Mutating a nanobody against a polyketide cyclase

The nanobody covers a surface of its target, a polyketide cyclase, made mostly of beta strands with some adjoining loops. Leucines and alanines lie among charged side chains there, offering both nonpolar packing and polar partners. All structures and binding outcomes described here come from computed models of the complex, and none is measured.

Target sequence: MTNDSAVALAVALRDAHFGLKALARDWAQSAPPGSVRSREALGPTWQYGDLPDRAAYLDGQALELAGGLTLTVRLAVDFAAGGTDLLAAVTVEDEEGNLAELLSTGPEEFPAGAAELADGIGRCLARLNELDLPAALR

Starting binder: QVQLVESGGGLVQAGGSLRLSCAASGSISLIFYMGWYRQAPGKERELVAAISSGGRYTYYADSVKGRFTISRDNAKNTVYLQMNSLKPEDTAVYYCAATNVFLNKRYWGQGTQVTVSS

Folding the sequences together gives this model.
């Protein structure tokens, strides 16, 4: 709602973008040699879908792993009439599309224009940085 | 990953009411929206109503506004569609859907038939 809140949100999204890149790099560096084949950014981008009066801001990183697995970390901010939903998640998907969830914050709901959204984004990044990926993959 | 089970369909006279239920299970923590679509014979599936995970966002197609109400019970992971003042034009198979915005993927139930006789 306020200019200060909009700037705080923009900075939080910027910090999350670089935080996700750093996390993916750290995960790749801690992995066994040869186990990570590539990394790519999955955002930032917008998703609209078929529902009016909303748009989701998405960001993420994907790591292609040996054995045809893709490890993905994602952040979504779904701005909608009435409120905003925030979610961060880490998943692993195989070549057949079977998906396992390693971490999910679950959607956290904020009233429209809430200044607390920027702090929520920071908490999502902190939660993602706490994931012990080698242990979760075992 | 996500299973959706609909119930509550049936045959009803014009002007009557029905309440549809959709229970969600599985990996539902990634779902941002649940809703209802319908498909009449020979027609494309159309969006009827949707509700966000937190319940603050709702959407209704113009053809059902004022007659249908979507709601949810998060403790039961269940979404409801209260359908009032039903018309023969509402006759269709009604499908529950759940949307994962990350994967641009929508999960579907098996459908429940709603038939409105004149």
């Amino acid at each position: 709602m306020t200019n200060d809140s909009a700037v705080a949100l923009a900075v939080a999204l910027r910090d999350a973008h670089f935080g996700l890149k750093a996390l993916a790099r750290d995960w790749a560096q801690s992995a066994p040699p040869g186990s990570v084949r590539s990394r790519e950014a999955l955002g930032p981008t917008w998703q609209y879908g078929d529902l009016p009066d909303r748009a989701a801001y998405l960001d993420g990183q994907a790591l292609e792993l040996a054995g045809g697995l893709t490890l993905t970390v994602r952040l979504a901010v779904d701005f909608a009439a009435g409120g905003t939903d925030l979610l961060a998640a880490v998943t692993v998907e195989d070549e057949e599309g079977n998906l396992a969830e390693l971490l999910s914050t679950g959607p956290e709901e904020f009233p429209a224009g809430a200044a607390e959204l920027a702090d929520g984004i920071g908490r999502c990044l902190a939660r993602l940085n706490e994931l012990d990926l080698p242990a979760a993959l075992r | 990953q996500v299973q959706l089970v609909e119930s509550g369909g049936g045959l009803v006279q014009a002007g009557g009411s029905l309440r549809l239920s959709c229970a969600a299970s599985g990996s539902i923590s990634l779902i941002f929206y649940m809703g209802w679509y319908r498909q009449a014979p020979g027609k494309e599936r159309e969006l009827v109503a949707a509700i966000s995970s937190g319940g603050r966002y709702t959407y209704y197609a113009d053809s059902v506004k004022g007659r249908f109400t979507i709601s949810r019970d998060n403790a039961k992971n269940t979404v409801y569609l209260q359908m009032n003042s039903l018309k023969p034009e509402d006759t269709a198979v009604y499908y529950c859907a759940a949307t994962n915005v990350f994967l641009n993927k929508r999960y579907w139930g098996q459908g429940t038939q709603v038939t409105v006789s004149s």

Numbering runs sequentially along each chain and follows no antibody scheme. Of the binder's three binding loops, CDR1 initially sets Y33 against target L51, R54 and D78, CDR2 pairs R56 with target E109, and CDR3 rests F102 on target R74, L75, A76 and L87. Each mutant is made from the running best, at first the starting binder, and compared with it.

Introduced into the running best, Y33L+S52T produces a large loss in predicted binding. In CDR1, leucine keeps the contact with target L51 but cannot make the tyrosine's hydrogen bonds to target R54 and D78. CDR2 position 52 only grazes target D85 before and after, so the lost polar bonds are the likelier cause.

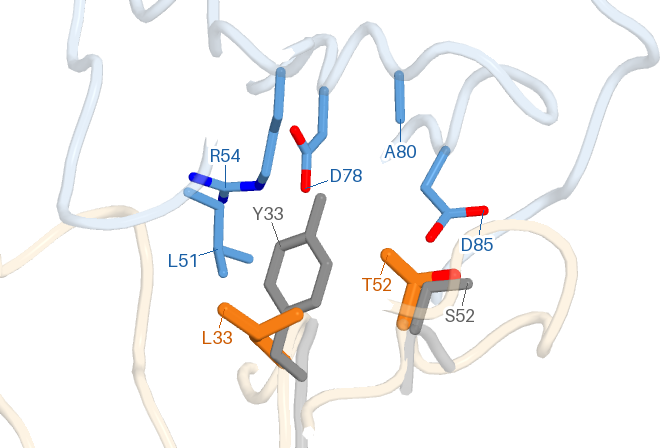
Y33L+S52T near target L51, R54, D78 and D85, with old side chains gray, new ones orange and target residues blue. In every panel, a dashed line is a polar contact in that particular model; a bond that most other predictions lack is treated as absent in the text.

The outcome of S53M+L103Y is no real change in modelled binding. In CDR2, methionine gives up the serine's packing on target P107. In CDR3, a loosely engaged leucine becomes a tyrosine that lies against target R74 and hydrogen-bonds to target T91. Gains and losses may cancel, and neither mutation is kept.

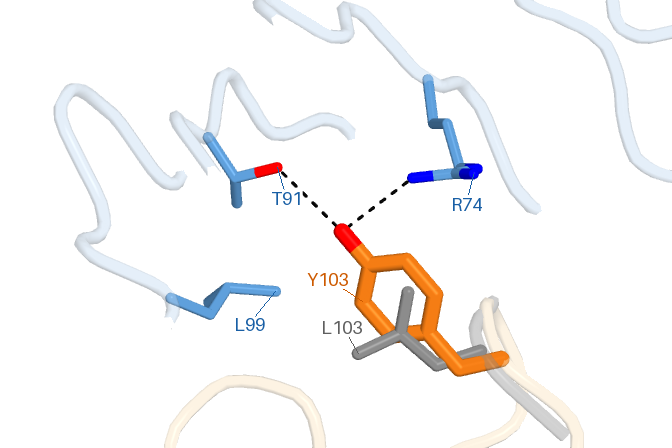
L103Y with target R74, T91 and L99.

Introduced into the binder, S29Y+R106H gives a predicted affinity that is conserved. CDR1 position 29 trades hydrogen bonds to target E101 and S104 for packing on target E101 and G106, while CDR3 position 106 loses its salt bridge to target D50. These polar contacts appear replaceable, but the running best stays unchanged.

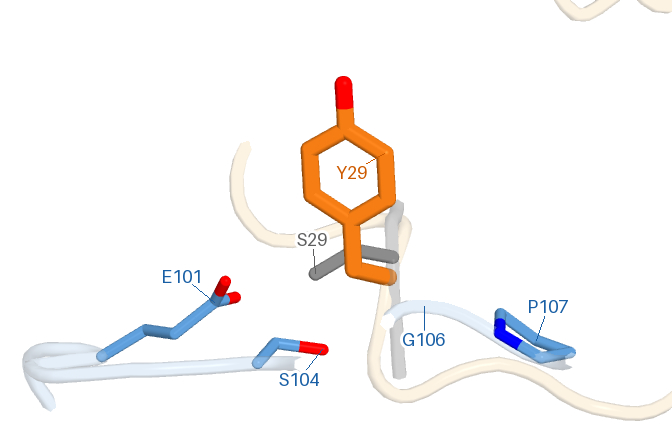
S29Y with target E101, S104 and G106.

For G55R+L103W, the prediction is an improvement. R55 in CDR2 finds no lasting partner, where glycine brushed target E109. In CDR3, the leucine that skimmed target R74 and L99 gives way to a broad indole ring lying against target Q47, G49, L51 and R54. This packing probably outweighs contacts lost by binder F32 and S53, although the mutations are not tested separately. Both are carried forward.

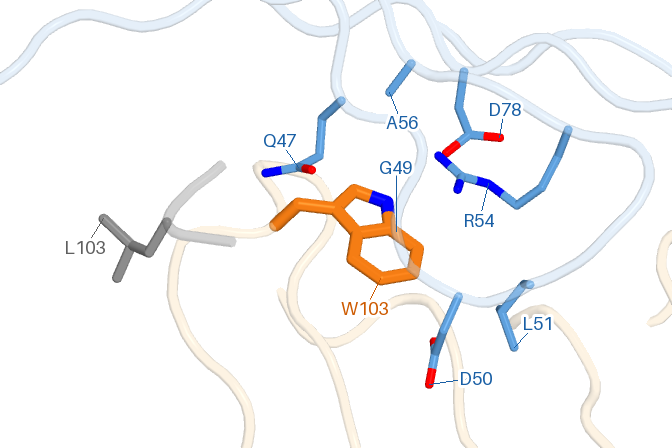
L103W with target Q47, G49, L51 and R54, the previous binder superimposed on the mutant's pose.

Where F102L+W103A is made, the binder's computed affinity falls steeply. Both CDR3 side chains shrink: L102 no longer reaches target L75 or A89, and A103 vacates the tryptophan's patch. A new backbone hydrogen bond from L102 to target R74 seems a poor exchange for so much aromatic surface.

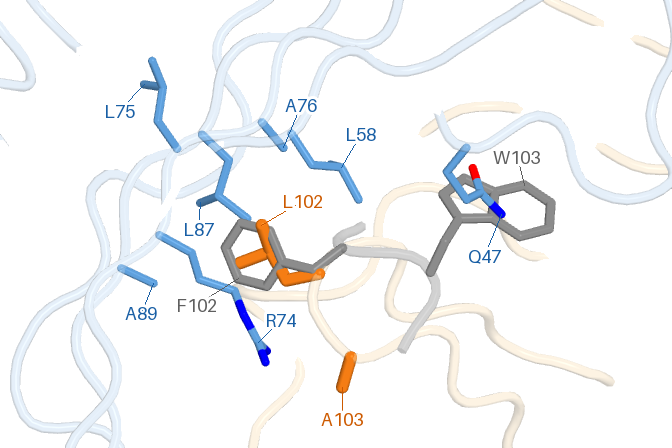
F102L+W103A with target Q47, R74, L75, L87 and A89.

The modelled binding outlook for A50H+W103T is strongly negative. Histidine in CDR2 touches target L51 as alanine did, but the short threonine merely brushes target R74. Binder L47 and Y57 also lose target L51. Removal of the indole is again a plausible cause, though the bulkier histidine may contribute.

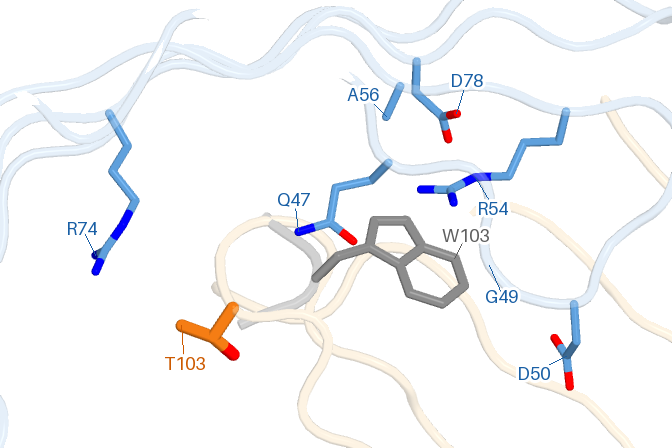
W103T with target Q47, G49, R54 and R74.

Introduced into the running best, Y33E+V101M produces a large loss in expected binding. Glutamate forms a salt bridge with target R54 but loses target D78, whose like charge may repel it. Methionine in CDR3 keeps the valine's contact with target L87 and adds target A76, while neighbouring binder F102 loses target L75. Either mutation could be responsible.

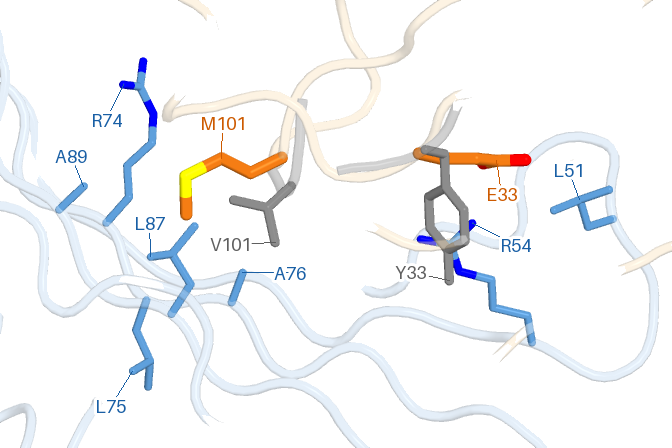
Y33E+V101M with target L51, R54, A76 and L87.

The outcome of R56I+Y57F is a loss of predicted binding. In CDR2, isoleucine rests on target G82 and G83, without the arginine's salt bridge to target E109 or its hydrogen bond to the G82 backbone. Phenylalanine gains target D53 and A80 but has no hydroxyl to bond to the target P52 backbone. Wider packing apparently fails to replace these polar links.

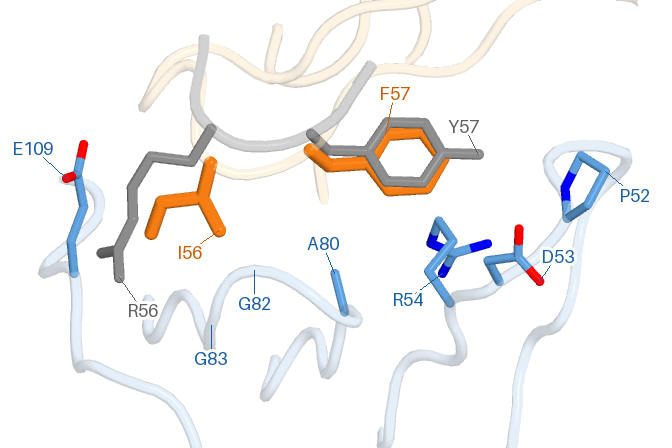
R56I+Y57F with target P52, A80, G82 and E109.

Introduced into the binder, R56G+W103A gives a modelled affinity that is severely compromised. Glycine still bonds to target G82, backbone to backbone, but the salt bridge to target E109 disappears, and A103 makes no stable contact. The result fits the earlier losses with small residues at 103, though position 56 may share the blame.

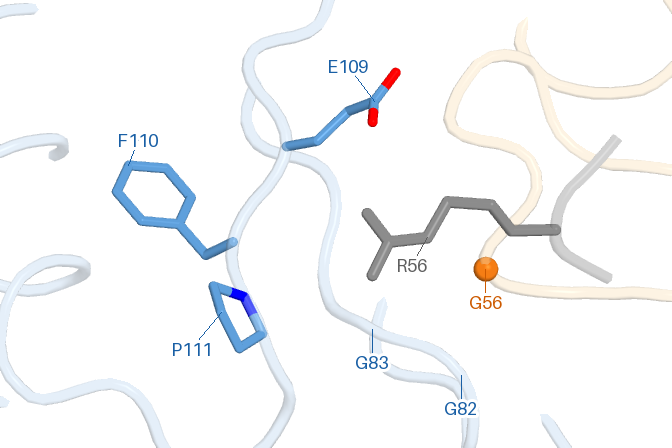
R56G with target G82, G83 and E109.

For R56Y+N104Y, the prediction is a setback. Y56 leans on target E109 but has no charge to pair with it. CDR3 position 104, previously just grazing target R74, now packs against target Q47 and G49, and binder W103 loses Q47. The adjacent rings may be competing for one patch.

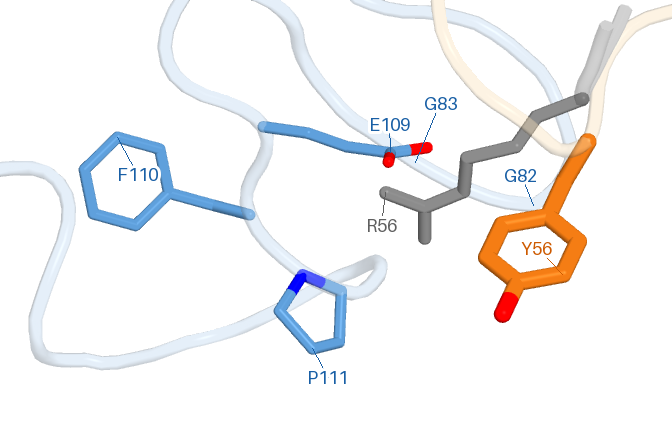
R56Y with target G82, E109 and F110.

Where Y59F+N104D is made, the binder's predicted affinity climbs. In CDR2, F59 sits on target P52 as tyrosine did, suggesting that the hydroxyl is dispensable. Aspartate, similar in size to asparagine but charged, turns a marginal contact with target R74 into a salt bridge. Binder R56 also gains a hydrogen bond to the target F110 backbone. The new charge pair is a likely but unisolated explanation, and both mutations join the running best.

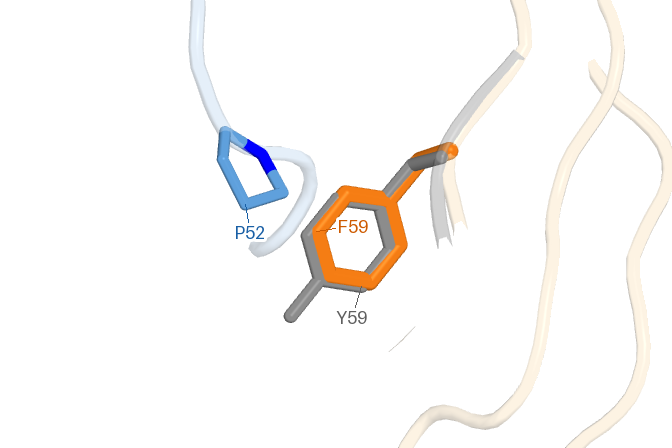
Y59F with target P52.

The computed binding outlook for S29F+G54Y is strongly negative. F29 exchanges a hydrogen bond to target E101 for packing on target L99 and E101, and Y54 in CDR2 reaches target P107. Binder R56 loses its bond to target F110, and binder F32 leaves target D78. Since a ring at 29 was tolerated earlier, replacing the flexible glycine may be what unsettles the interface.

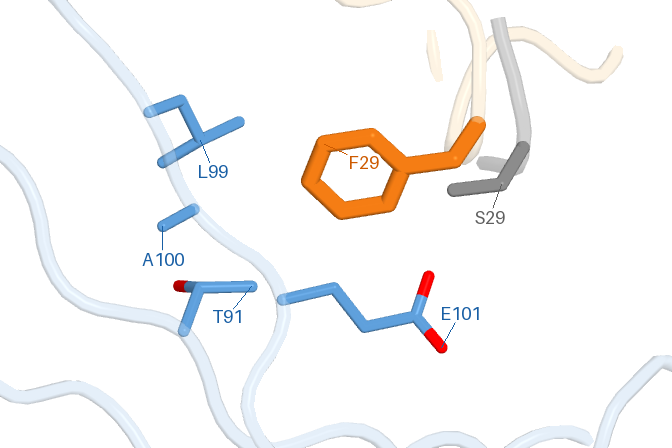
S29F with target L99 and E101.

Introduced into the running best, R56N+D104W produces a large loss in modelled binding. The salt bridges to target E109 and R74 vanish, along with the arginine's hydrogen bonds to the target backbone. W104 covers target Q47, G49, L51 and R54 and bonds to target D50, but binder W103 loses Q47 and G49. Again, a ring at 104 seems to take over its neighbour's contacts.

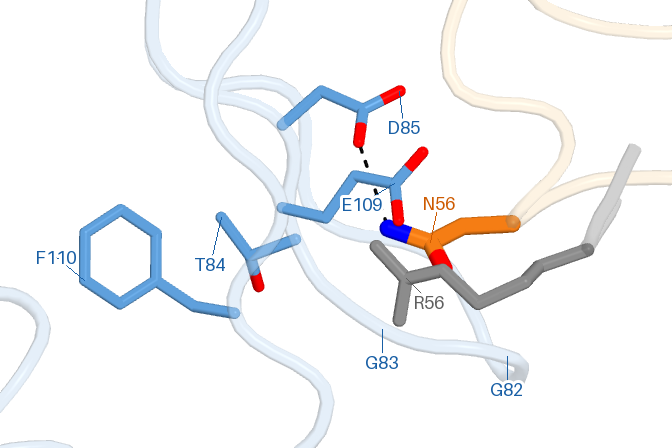
R56N with target G82, T84, E109 and F110.

The outcome of Y33H+R56S is a loss of expected binding. Histidine retains the hydrogen bond to target D78 but not that to target R54. Serine bonds to target D85, giving up the arginine's links to target E109 and the backbone of target G82, T84 and F110. Polarity alone appears insufficient when the side chains are shorter.

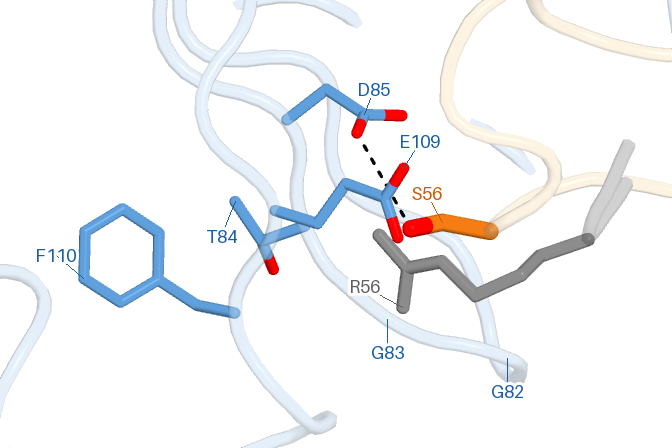
R56S with target G83, D85 and E109.

Introduced into the binder, Y57H+V101Q gives a predicted affinity that is compromised. H57 leaves target L51, P52 and R54 for target G82, G83 and D85. Q101 keeps target L87, adds target A76 and D78, and bonds to the target D85 backbone. With so much gained as well as lost, the contacts do not clearly explain the result.

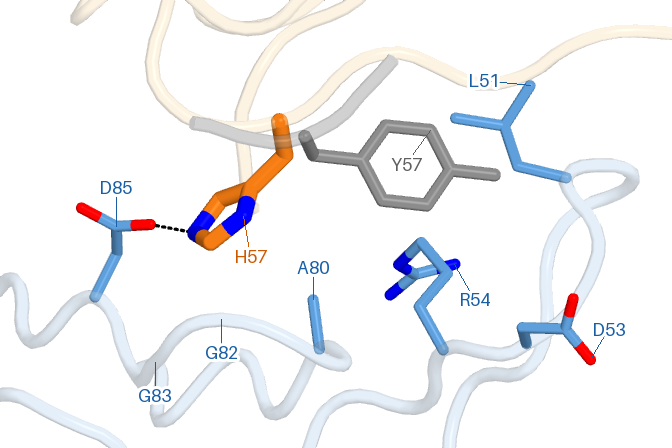
Y57H with target L51, R54, G82 and D85.

The best design overall carries G55R+Y59F+L103W+N104D. It is predicted to bind far better than the starting binder, and its interface is modelled with confidence.

Final binder: QVQLVESGGGLVQAGGSLRLSCAASGSISLIFYMGWYRQAPGKERELVAAISSGRRYTFYADSVKGRFTISRDNAKNTVYLQMNSLKPEDTAVYYCAATNVFWDKRYWGQGTQVTVSS

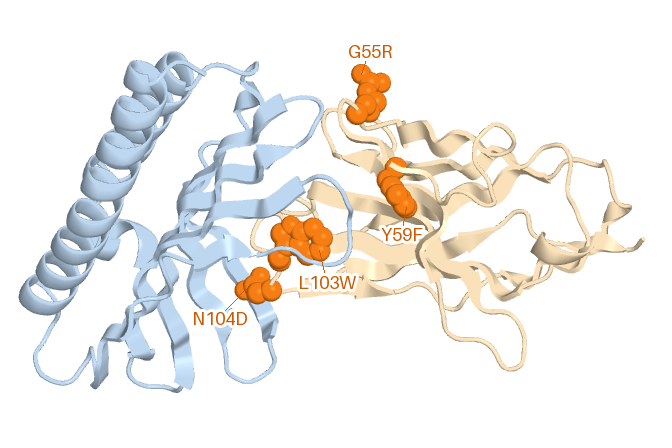
The whole final complex, with the target pale blue, the binder pale orange and side chains that differ from the start as orange spheres.

Because mutations come in pairs, lessons about single positions remain inferences. The predictions favor aromatic packing from CDR3, with F102 over target L75, A76, L87 and A89, and W103 over target Q47, G49, L51 and R54. They favor tyrosine where it both packs and hydrogen-bonds, as binder Y33 does with target R54 and D78 and binder Y57 does around target P52, whereas phenylalanine suffices at binder position 59. They also favor complementary charges, with binder R56 facing target E109 and binder D104 facing target R74.

The binder changes to avoid, by the same predictions, are a small residue at 103, a competing ring at 104, an uncharged residue at 56, replacement of Y33 or Y57, and possibly bulk at G54.